# Fitting a minibinder to a bacterial nuclear transport factor 2 family protein

The site on this bacterial nuclear transport factor 2 family protein posed a problem of mixed chemistry. Aromatic and aliphatic side chains lay among acids, bases and polar backbone groups, and covering the greasy parts risked stripping water from their polar neighbors without offering anything in return.

Target sequence: MSQQQNPDETADRLAIMDKIYRYCRSVDRLDVPVGHSVFHEDSHADFGASYVGTGRGWIDFICEEHKRFLHHSHQVTNVIIELDGDKAGSESYVFATLQRQDGDKVLQHEFWARYIDSWSKRNGDWAVDRRECIVDYGVIREVDVLPGDPRSRRDHSDPSYAVLKGK

Starting binder, an 81-residue helical design: GREKEREAERALARLDRKLREYARVVGDERAERQARFNTELLIGAGKDSDDLDEYIEVIEDAADRVENLIERARREARRRQ

In silico complex, binder last:
């Protein structure tokens, strides 16, 4: 088996990293087309009790569900990628926070999870073939919510779209 | 109204029974706690909705997804004997 590194390995890693970040952006901005681009049409997503189905079906489901939260943020770190030609595996650590109204209180759900992904490059495009989401642990806490900048939007009026024009 | 509130309570009770059943089938109480954490997130977001029909639907959908997990776990257990 050849281990020859070709110049495109850096590009492949960056493309995969970009898709991992675009997933988080998709859910946080409720941008379904961006989320669909992260998953192949025939992909699989296993989020346990939350959802099992296609990756694009997960995007449809979870973006709709996120409309019920006041605020939410998904952040990834500790990404490890292993390339094998036009296939890859990755593990990403995810810290997610979601705030929901509960009577007079706001509850913040926080969870530490990992996305365990298999990838393939098809027609020059890297996307996820299978994602498993493993929640390692989480907490629920009552919080005081300070108002965010009113320009923060979960649609295309968000200021990020002025500088991220293709996505 | 009050009838929809009782319907929501019945839906929550069904979900609770399914979560407990899931742990029994898997043989691991951590399965229940993790699934409950996930389902509480999704259904909790609908708890203060002005639309009780939507809240009930979210709860029933969660119970159906847990039932699918139970069926998967039972198939895996039968394959092992």
């Amino acid at each position: 088996m050849s281990q020859q590194q070709n110049p495109d390995e850096t590009a492949d890693r960056l493309a995969i990293m970009d898709k991992i970040y675009r997933y988080c952006r998709s859910v946080d901005r409720l941008d379904v087309p961006v989320g669909h681009s992260v998953f192949h049409e025939d992909s699989h997503a296993d989020f346990g009790a939350s959802y099992v189905g296609t990756g694009r079906g997960w995007i449809d489901f979870i973006c709709e569900e996120h409309k019920r939260f006041l605020h939410h943020s998904h952040q990834v770190t500790n990404v490890i990628i292993e390339l094998d030609g036009d296939k890859a595996g990755s593990e990403s650590y995810v810290f997610a926070t979601l705030q929901r109204q509960d009577g007079d209180k706001v509850l913040q759900h926080e969870f530490w999870a990992r996305y365990i992904d298999s990838w393939s490059k098809r027609n020059g495009d890297w996307a996820v073939d299978r994602r498993e989401c493993i929640v390692d642990y989480g907490v629920i806490r009552e919080v005081d919510v300070l108002p965010g900048d009113p320009r923060s939007r979960r649609d295309h009026s968000d200021p990020s779209y002025a500088v991220l024009k293709g996505k | 109204g009050r009838e929809k509130e009782r319907e929501a309570e019945r839906a929550l009770a069904r979900l609770d029974r399914k979560l407990r059943e899931y742990a029994r089938v898997v043989g691991d109480e951590r399965a229940e706690r993790q699934a409950r954490f996930n389902t509480e997130l999704l259904i909790g977001a609908g708890k203060d909705s002005d639309d009780l029909d939507e809240y009930i639907e979210v709860i029933e959908d969660a119970a159906d997804r847990v039932e699918n997990l139970i069926e998967r776990a039972r198939r895996e257990a039968r394959r092992r004997q």

All structures and changes in binding were computed, and none was checked by measurement. Every mutation was in the binder, and each mutant was built on and compared with the best design so far, called the working design.

## 1. Gly46→Thr

Gly46 sat in helix 2, but the starting binder had no reliable docked position from which to read its contacts. The Gly46→Thr mutant was classed as affinity-enhancing in the prediction and became the working design.

Thr46 packed against target Arg68. Glycine offers no side chain and makes helices flexible, so threonine may have supplied both a contact surface and a firmer backbone.

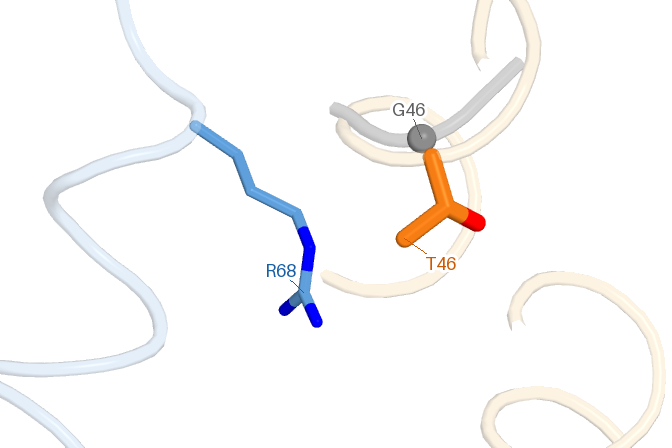
Gly46→Thr beside target Arg68, with old side chains gray, new ones orange and target residues blue in the close-ups. Throughout, dashed lines are the polar contacts of just the one model drawn; the text follows the consensus of the predictions, so the two can differ.

## 2. Asn38→Gln + Glu54→Asp

Asn38, in helix 2, only grazed target Phe47, Ala49, Ser50 and Val135. Glu54, in helix 3, packed against target Arg68 and formed a salt bridge with it. With both mutations, the binder's predicted hold tightened, and both were kept.

Gln38 hydrogen-bonded to the target backbone at Phe47 and Ala49, packed on Ala49 and also hydrogen-bonded to Ser50. Asp54 retained the salt bridge without the packing, while binder Leu42 lost contact with target Ser50. Glutamine's extra methylene plausibly brought its amide within reach of the backbone, but neither mutation was tested alone, so the credit could not be assigned.

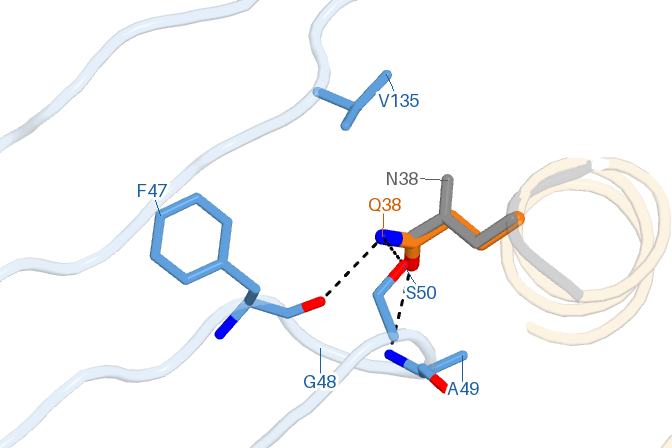
Asn38→Gln with target Phe47, Gly48, Ala49, Ser50 and Val135.

## 3. Ile43→Val

Ile43, in helix 2, had no persistent contact with the target. Per the model, binding moved neither up nor down, and the working design stood.

Val43 made no lasting contact either, so the missing methyl group probably mattered little to the interface.

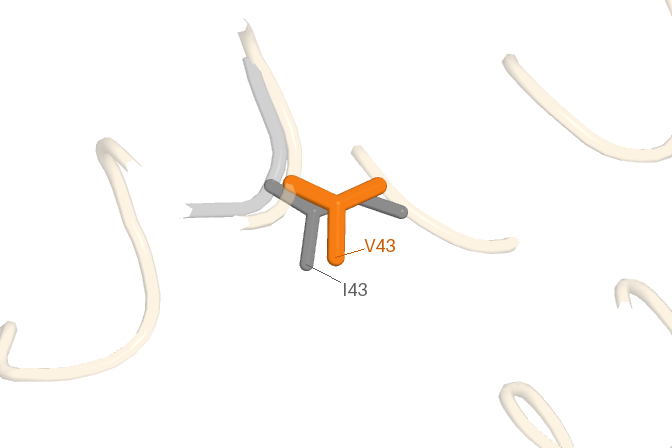
Ile43→Val, with no target residue near enough to draw.

## 4. Leu41→Thr

Leu41, in helix 2, packed against target Phe69, Leu98, His109 and Phe111. With threonine there, binding was predicted to be better, and the mutation was carried forward.

Thr41 gave up Leu98, kept the other packing partners and added a hydrogen bond to His109. Binder Leu42 also regained its contact with target Ser50. Threonine seemed to suit this partly polar patch because it offered a methyl group for the aromatic rings and a hydroxyl for the histidine, which leucine could not hydrogen-bond through its side chain.

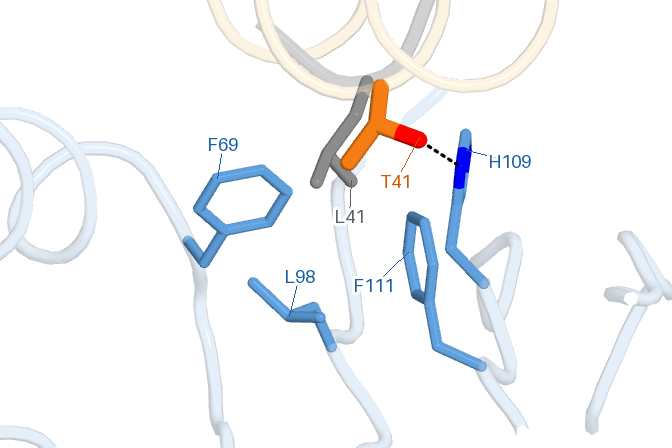
Leu41→Thr with target Phe69, Leu98, His109 and Phe111.

## 5. Glu60→Gln

Glu60, in helix 3, did not consistently touch the target. The Glu60→Gln mutant came out as affinity-neutral in the calculation and was set aside.

Gln60 also stayed clear, suggesting that this charge had little bearing on recognition.

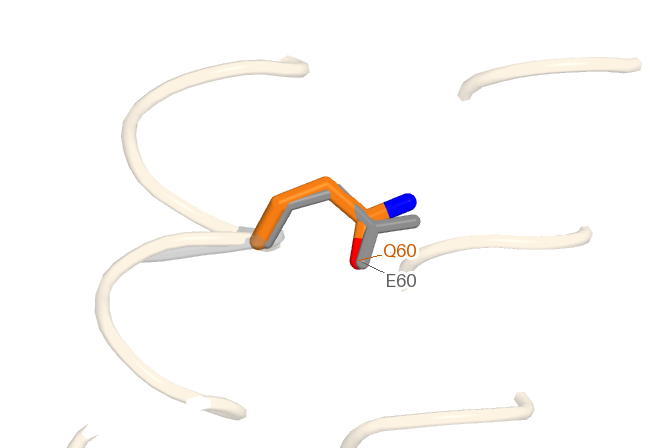
Glu60→Gln, with no target residue in drawing range.

## 6. Gln34→Thr

Gln34, in helix 2, packed against target Val135. With Gln34→Thr, the modelled grip on the target tightened, and this mutant became the working design.

Thr34 packed on the same valine. Binder Gln38 now did so too, while losing its hydrogen bond to target Ser50. A compact, branched side chain may have fitted the nonpolar valine better than a long amide and left room for Gln38, although the contacts did not establish the cause.

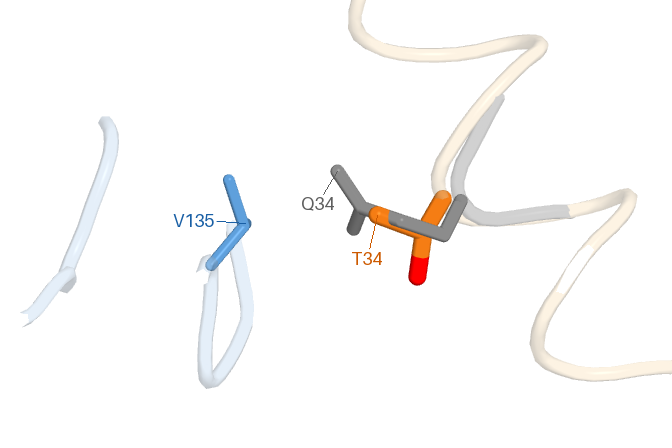
Gln34→Thr next to target Val135.

## 7. Ile43→Val + Ala77→Ile

Neither Ile43 in helix 2 nor Ala77 in helix 3 had a stable target contact. Computed binding moved neither up nor down relative to the working design, and the pair was dropped.

Both replacements remained off the interface. Elsewhere, binder Glu40 gained a salt bridge with target Arg100, and binder Arg65 packed on target Phe61. Those additions brought no evident benefit, a reminder that extra contacts need not improve a design.

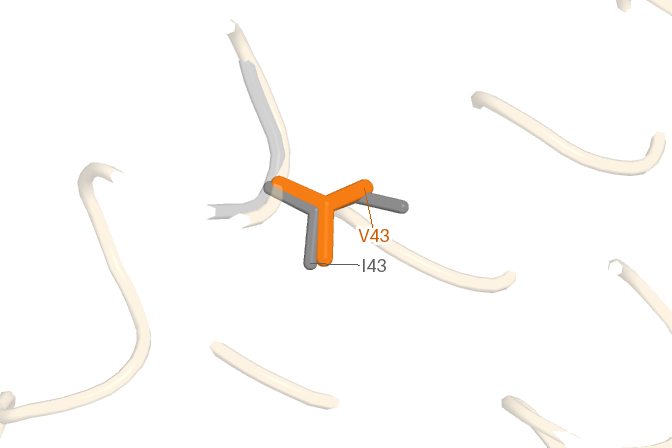
Ile43→Val from this double mutant, with no target residue close enough to show.

## 8. Glu3→Gly

Glu3, near the start of helix 1, had no regular partner on the target. With glycine in its place, binding was expected to be comparable, so Glu3 stayed.

Gly3 had no partner either. Any loosening at this end of the helix apparently did not reach the binding face.

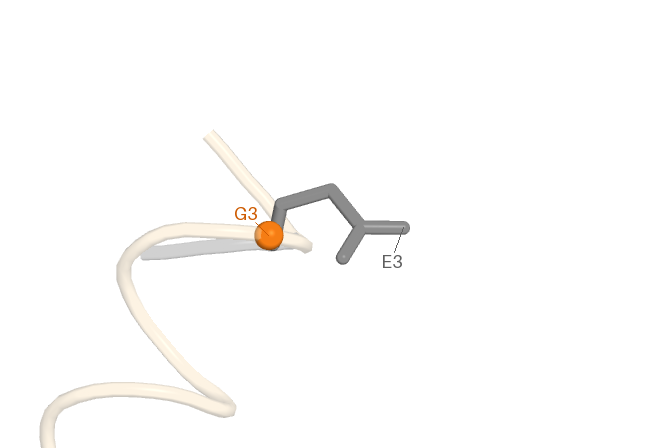
Glu3→Gly, with no target residue near enough to appear.

## 9. Arg10→Ala

Arg10, also in helix 1, made no sustained target contact. The prediction classed Arg10→Ala as affinity-neutral, and it was not adopted.

Ala10 likewise stayed off the target, so removing the long, positive side chain presumably cost the interface nothing.

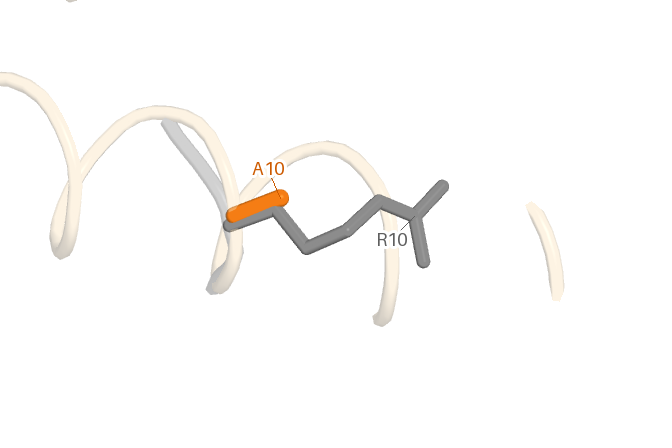
Arg10→Ala, with no target residue within drawing distance.

## 10. Asp61→Gly

Asp61, in helix 3, lacked any steady contact with the target. With Asp61→Gly, the predicted hold was essentially unchanged, and the working design remained in place.

Gly61 made no contact of its own, but one turn along the helix, binder Arg65 gained packing on target Phe61 and lost its hydrogen bond to the backbone of target Ala49. The gain and loss may have offset each other.

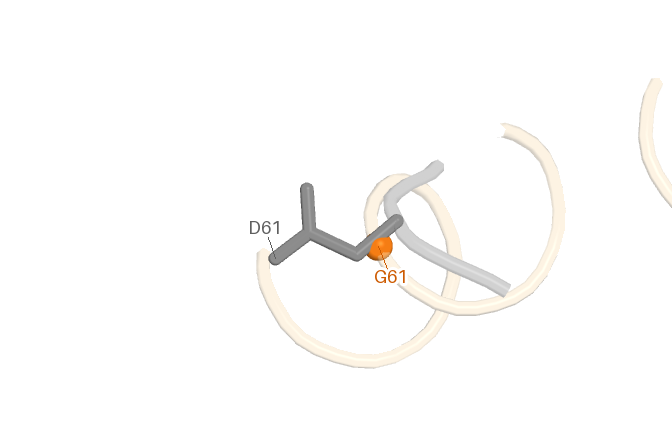
Asp61→Gly, with no target residue close enough to draw.

## 11. Ala45→Asn

Ala45, in helix 2, packed against target Arg68 and Phe69. Per the model, binding moved downward with asparagine, and alanine was retained.

Asn45 packed on the same residues, so the identity of its partners did not explain the loss. Possibly the larger amide was crowded, or shed water without gaining a hydrogen bond. Asparagine is also a poorer helix former than alanine.

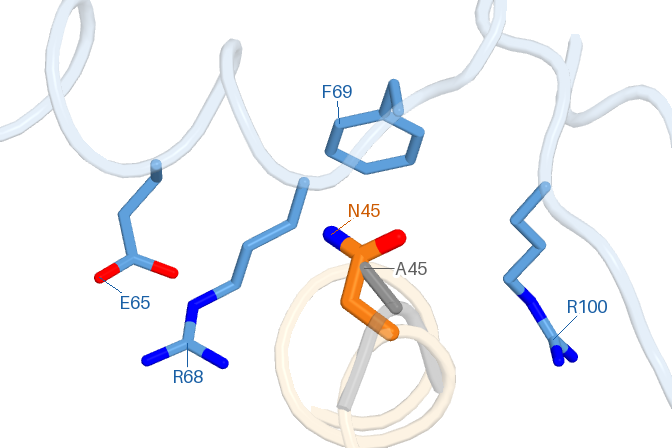
Ala45→Asn with target Glu65, Arg68, Phe69 and Arg100.

## 12. Arg80→Ala

Arg80, at the end of helix 3, had no lasting target contact. With alanine there, binding was predicted to be comparable, and the mutation was left out.

Ala80 did not engage the target either, consistent with a terminal position outside the interface.

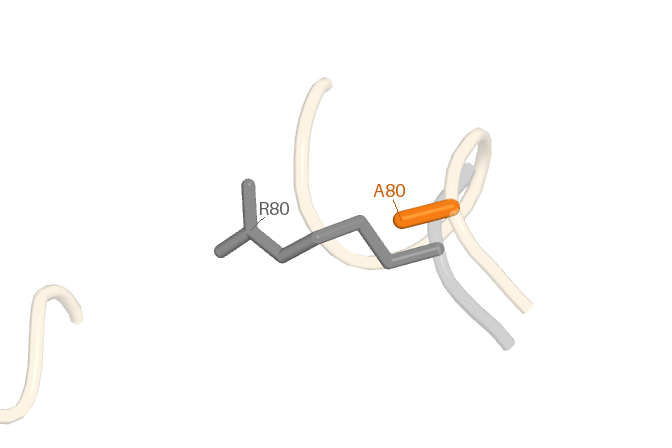
Arg80→Ala, with no target residue in range to show.

## 13. Asp48→Gln

Asp48, in the loop after helix 2, hydrogen-bonded to the backbone of target Gly103 and packed on target Asp102, placing like charges close together. The Asp48→Gln mutant was computed to be affinity-neutral and was not kept.

Gln48 packed on target Gln101 and Asp102. The charge conflict disappeared, but so did the backbone hydrogen bond, and the two effects may have cancelled.

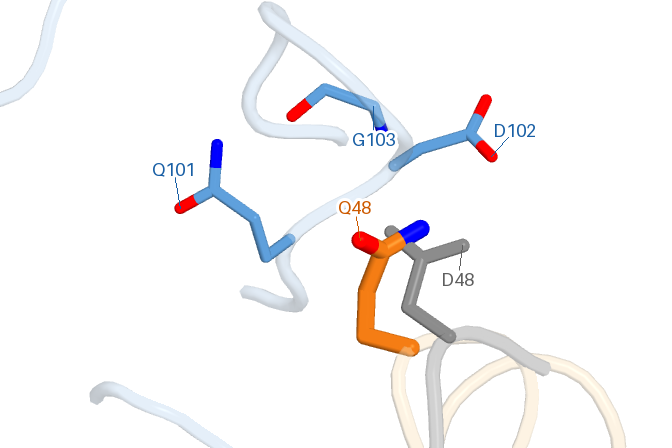
Asp48→Gln with target Gln101, Asp102 and Gly103.

## 14. Lys47→Thr

Lys47, at the end of helix 2, formed a salt bridge with target Asp102. With Lys47→Thr, the binder's modelled hold stayed about the same, so lysine remained.

Thr47 merely brushed target Arg100, Gln101 and Asp102. Meanwhile, binder Asp48 shifted its packing from target Asp102 to Gln101, escaping the nearby negative charge. That relief may have compensated for the lost bridge, or the bridge may have been worth little to begin with.

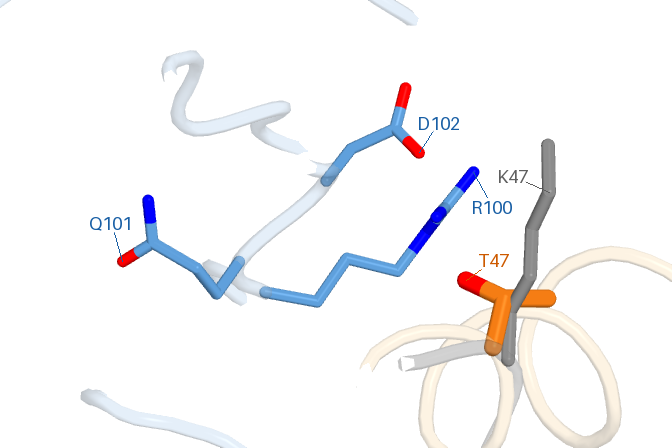
Lys47→Thr with target Arg100, Gln101 and Asp102.

## 15. Arg65→Glu

Binder Arg65, in helix 3, hydrogen-bonded to the target backbone at Ala49 and Ser50 and packed on Ser50. Predicted binding moved downward after the charge reversal, and arginine was kept.

The new glutamate only skimmed the target stretch from Gly48 to Val52. Arginine can donate hydrogen bonds to backbone carbonyls, whereas the shorter, negative glutamate cannot, which probably accounted for the loss.

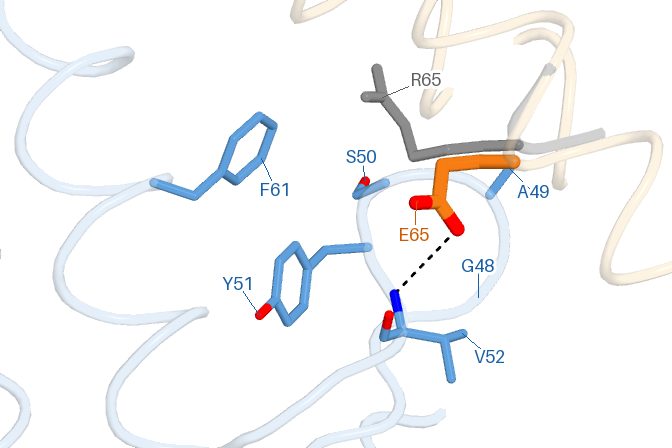
Arg65→Glu with target Gly48, Ala49, Ser50, Tyr51, Val52 and Phe61.

## 16. Glu57→Arg + Arg80→Ala

Glu57 and Arg80, both in helix 3, had no consistent target contacts. With the two mutations, binding was expected to be comparable, and neither was carried forward.

Ala80 stayed clear, while Arg57 brought a positive charge near target Arg68. No penalty emerged, perhaps because the flexible side chains remained screened by water.

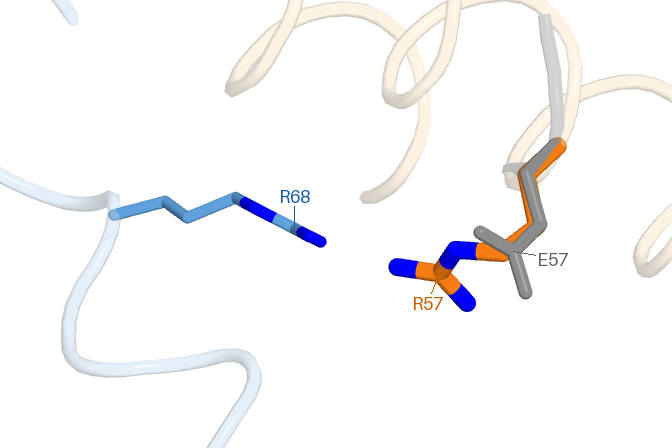
Glu57→Arg near target Arg68.

## What the predictions favored for this target

The best design overall was mutant 6, carrying Gln34→Thr + Asn38→Gln + Leu41→Thr + Gly46→Thr + Glu54→Asp. It was predicted to bind far better than the starting design, with a confidently modelled interface.

Final sequence: GREKEREAERALARLDRKLREYARVVGDERAERTARFQTETLIGATKDSDDLDDYIEVIEDAADRVENLIERARREARRRQ

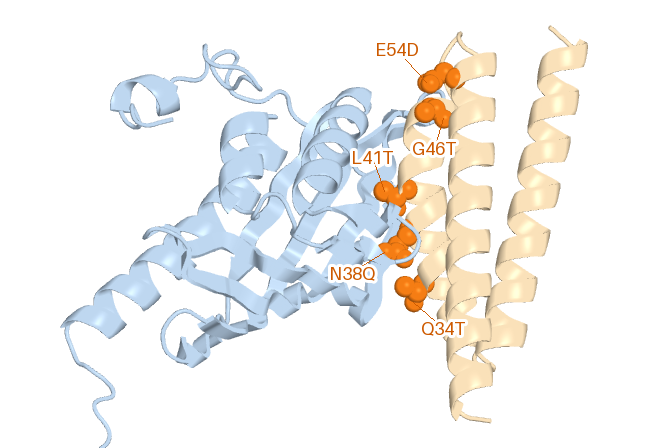
The final complex, with the target pale blue, the binder pale orange and side chains that differ from the start as orange spheres.

Helix 2 carried most of the interface, and there the predictions favored compact side chains at several packing positions: Thr34 on target Val135, Ala45 on target Arg68 and Phe69, and Thr46 on target Arg68. Larger hydrophobes were present but never varied. Binder Phe37 covered target Phe111, Val135, Gly138 and Ile140, while binder Leu42 met target Ser50, Phe61 and Glu65.

The favored polar groups had specific partners. Binder Thr41 combined aromatic packing with a hydrogen bond to target His109, and binder Gln38 and Arg65 bonded to the target backbone around Phe47, Ala49 and Ser50. Salt bridges joined binder Asp54 to target Arg68 and binder Arg72 to target Asp46. Binder Leu69 packed on target Gly48 and Ala49, and the backbone of binder Gly44 bonded to target Arg100, though positions 44, 69 and 72 went untested.

Binder positions 47 and 48 tolerated the substitutions tried, and mutations away from the interface made little predicted difference. The predictions argued against glycine at binder position 46, leucine in place of threonine at 41, glutamine at 34, asparagine at 45 and an acid in place of the hydrogen-bond-donating arginine at 65.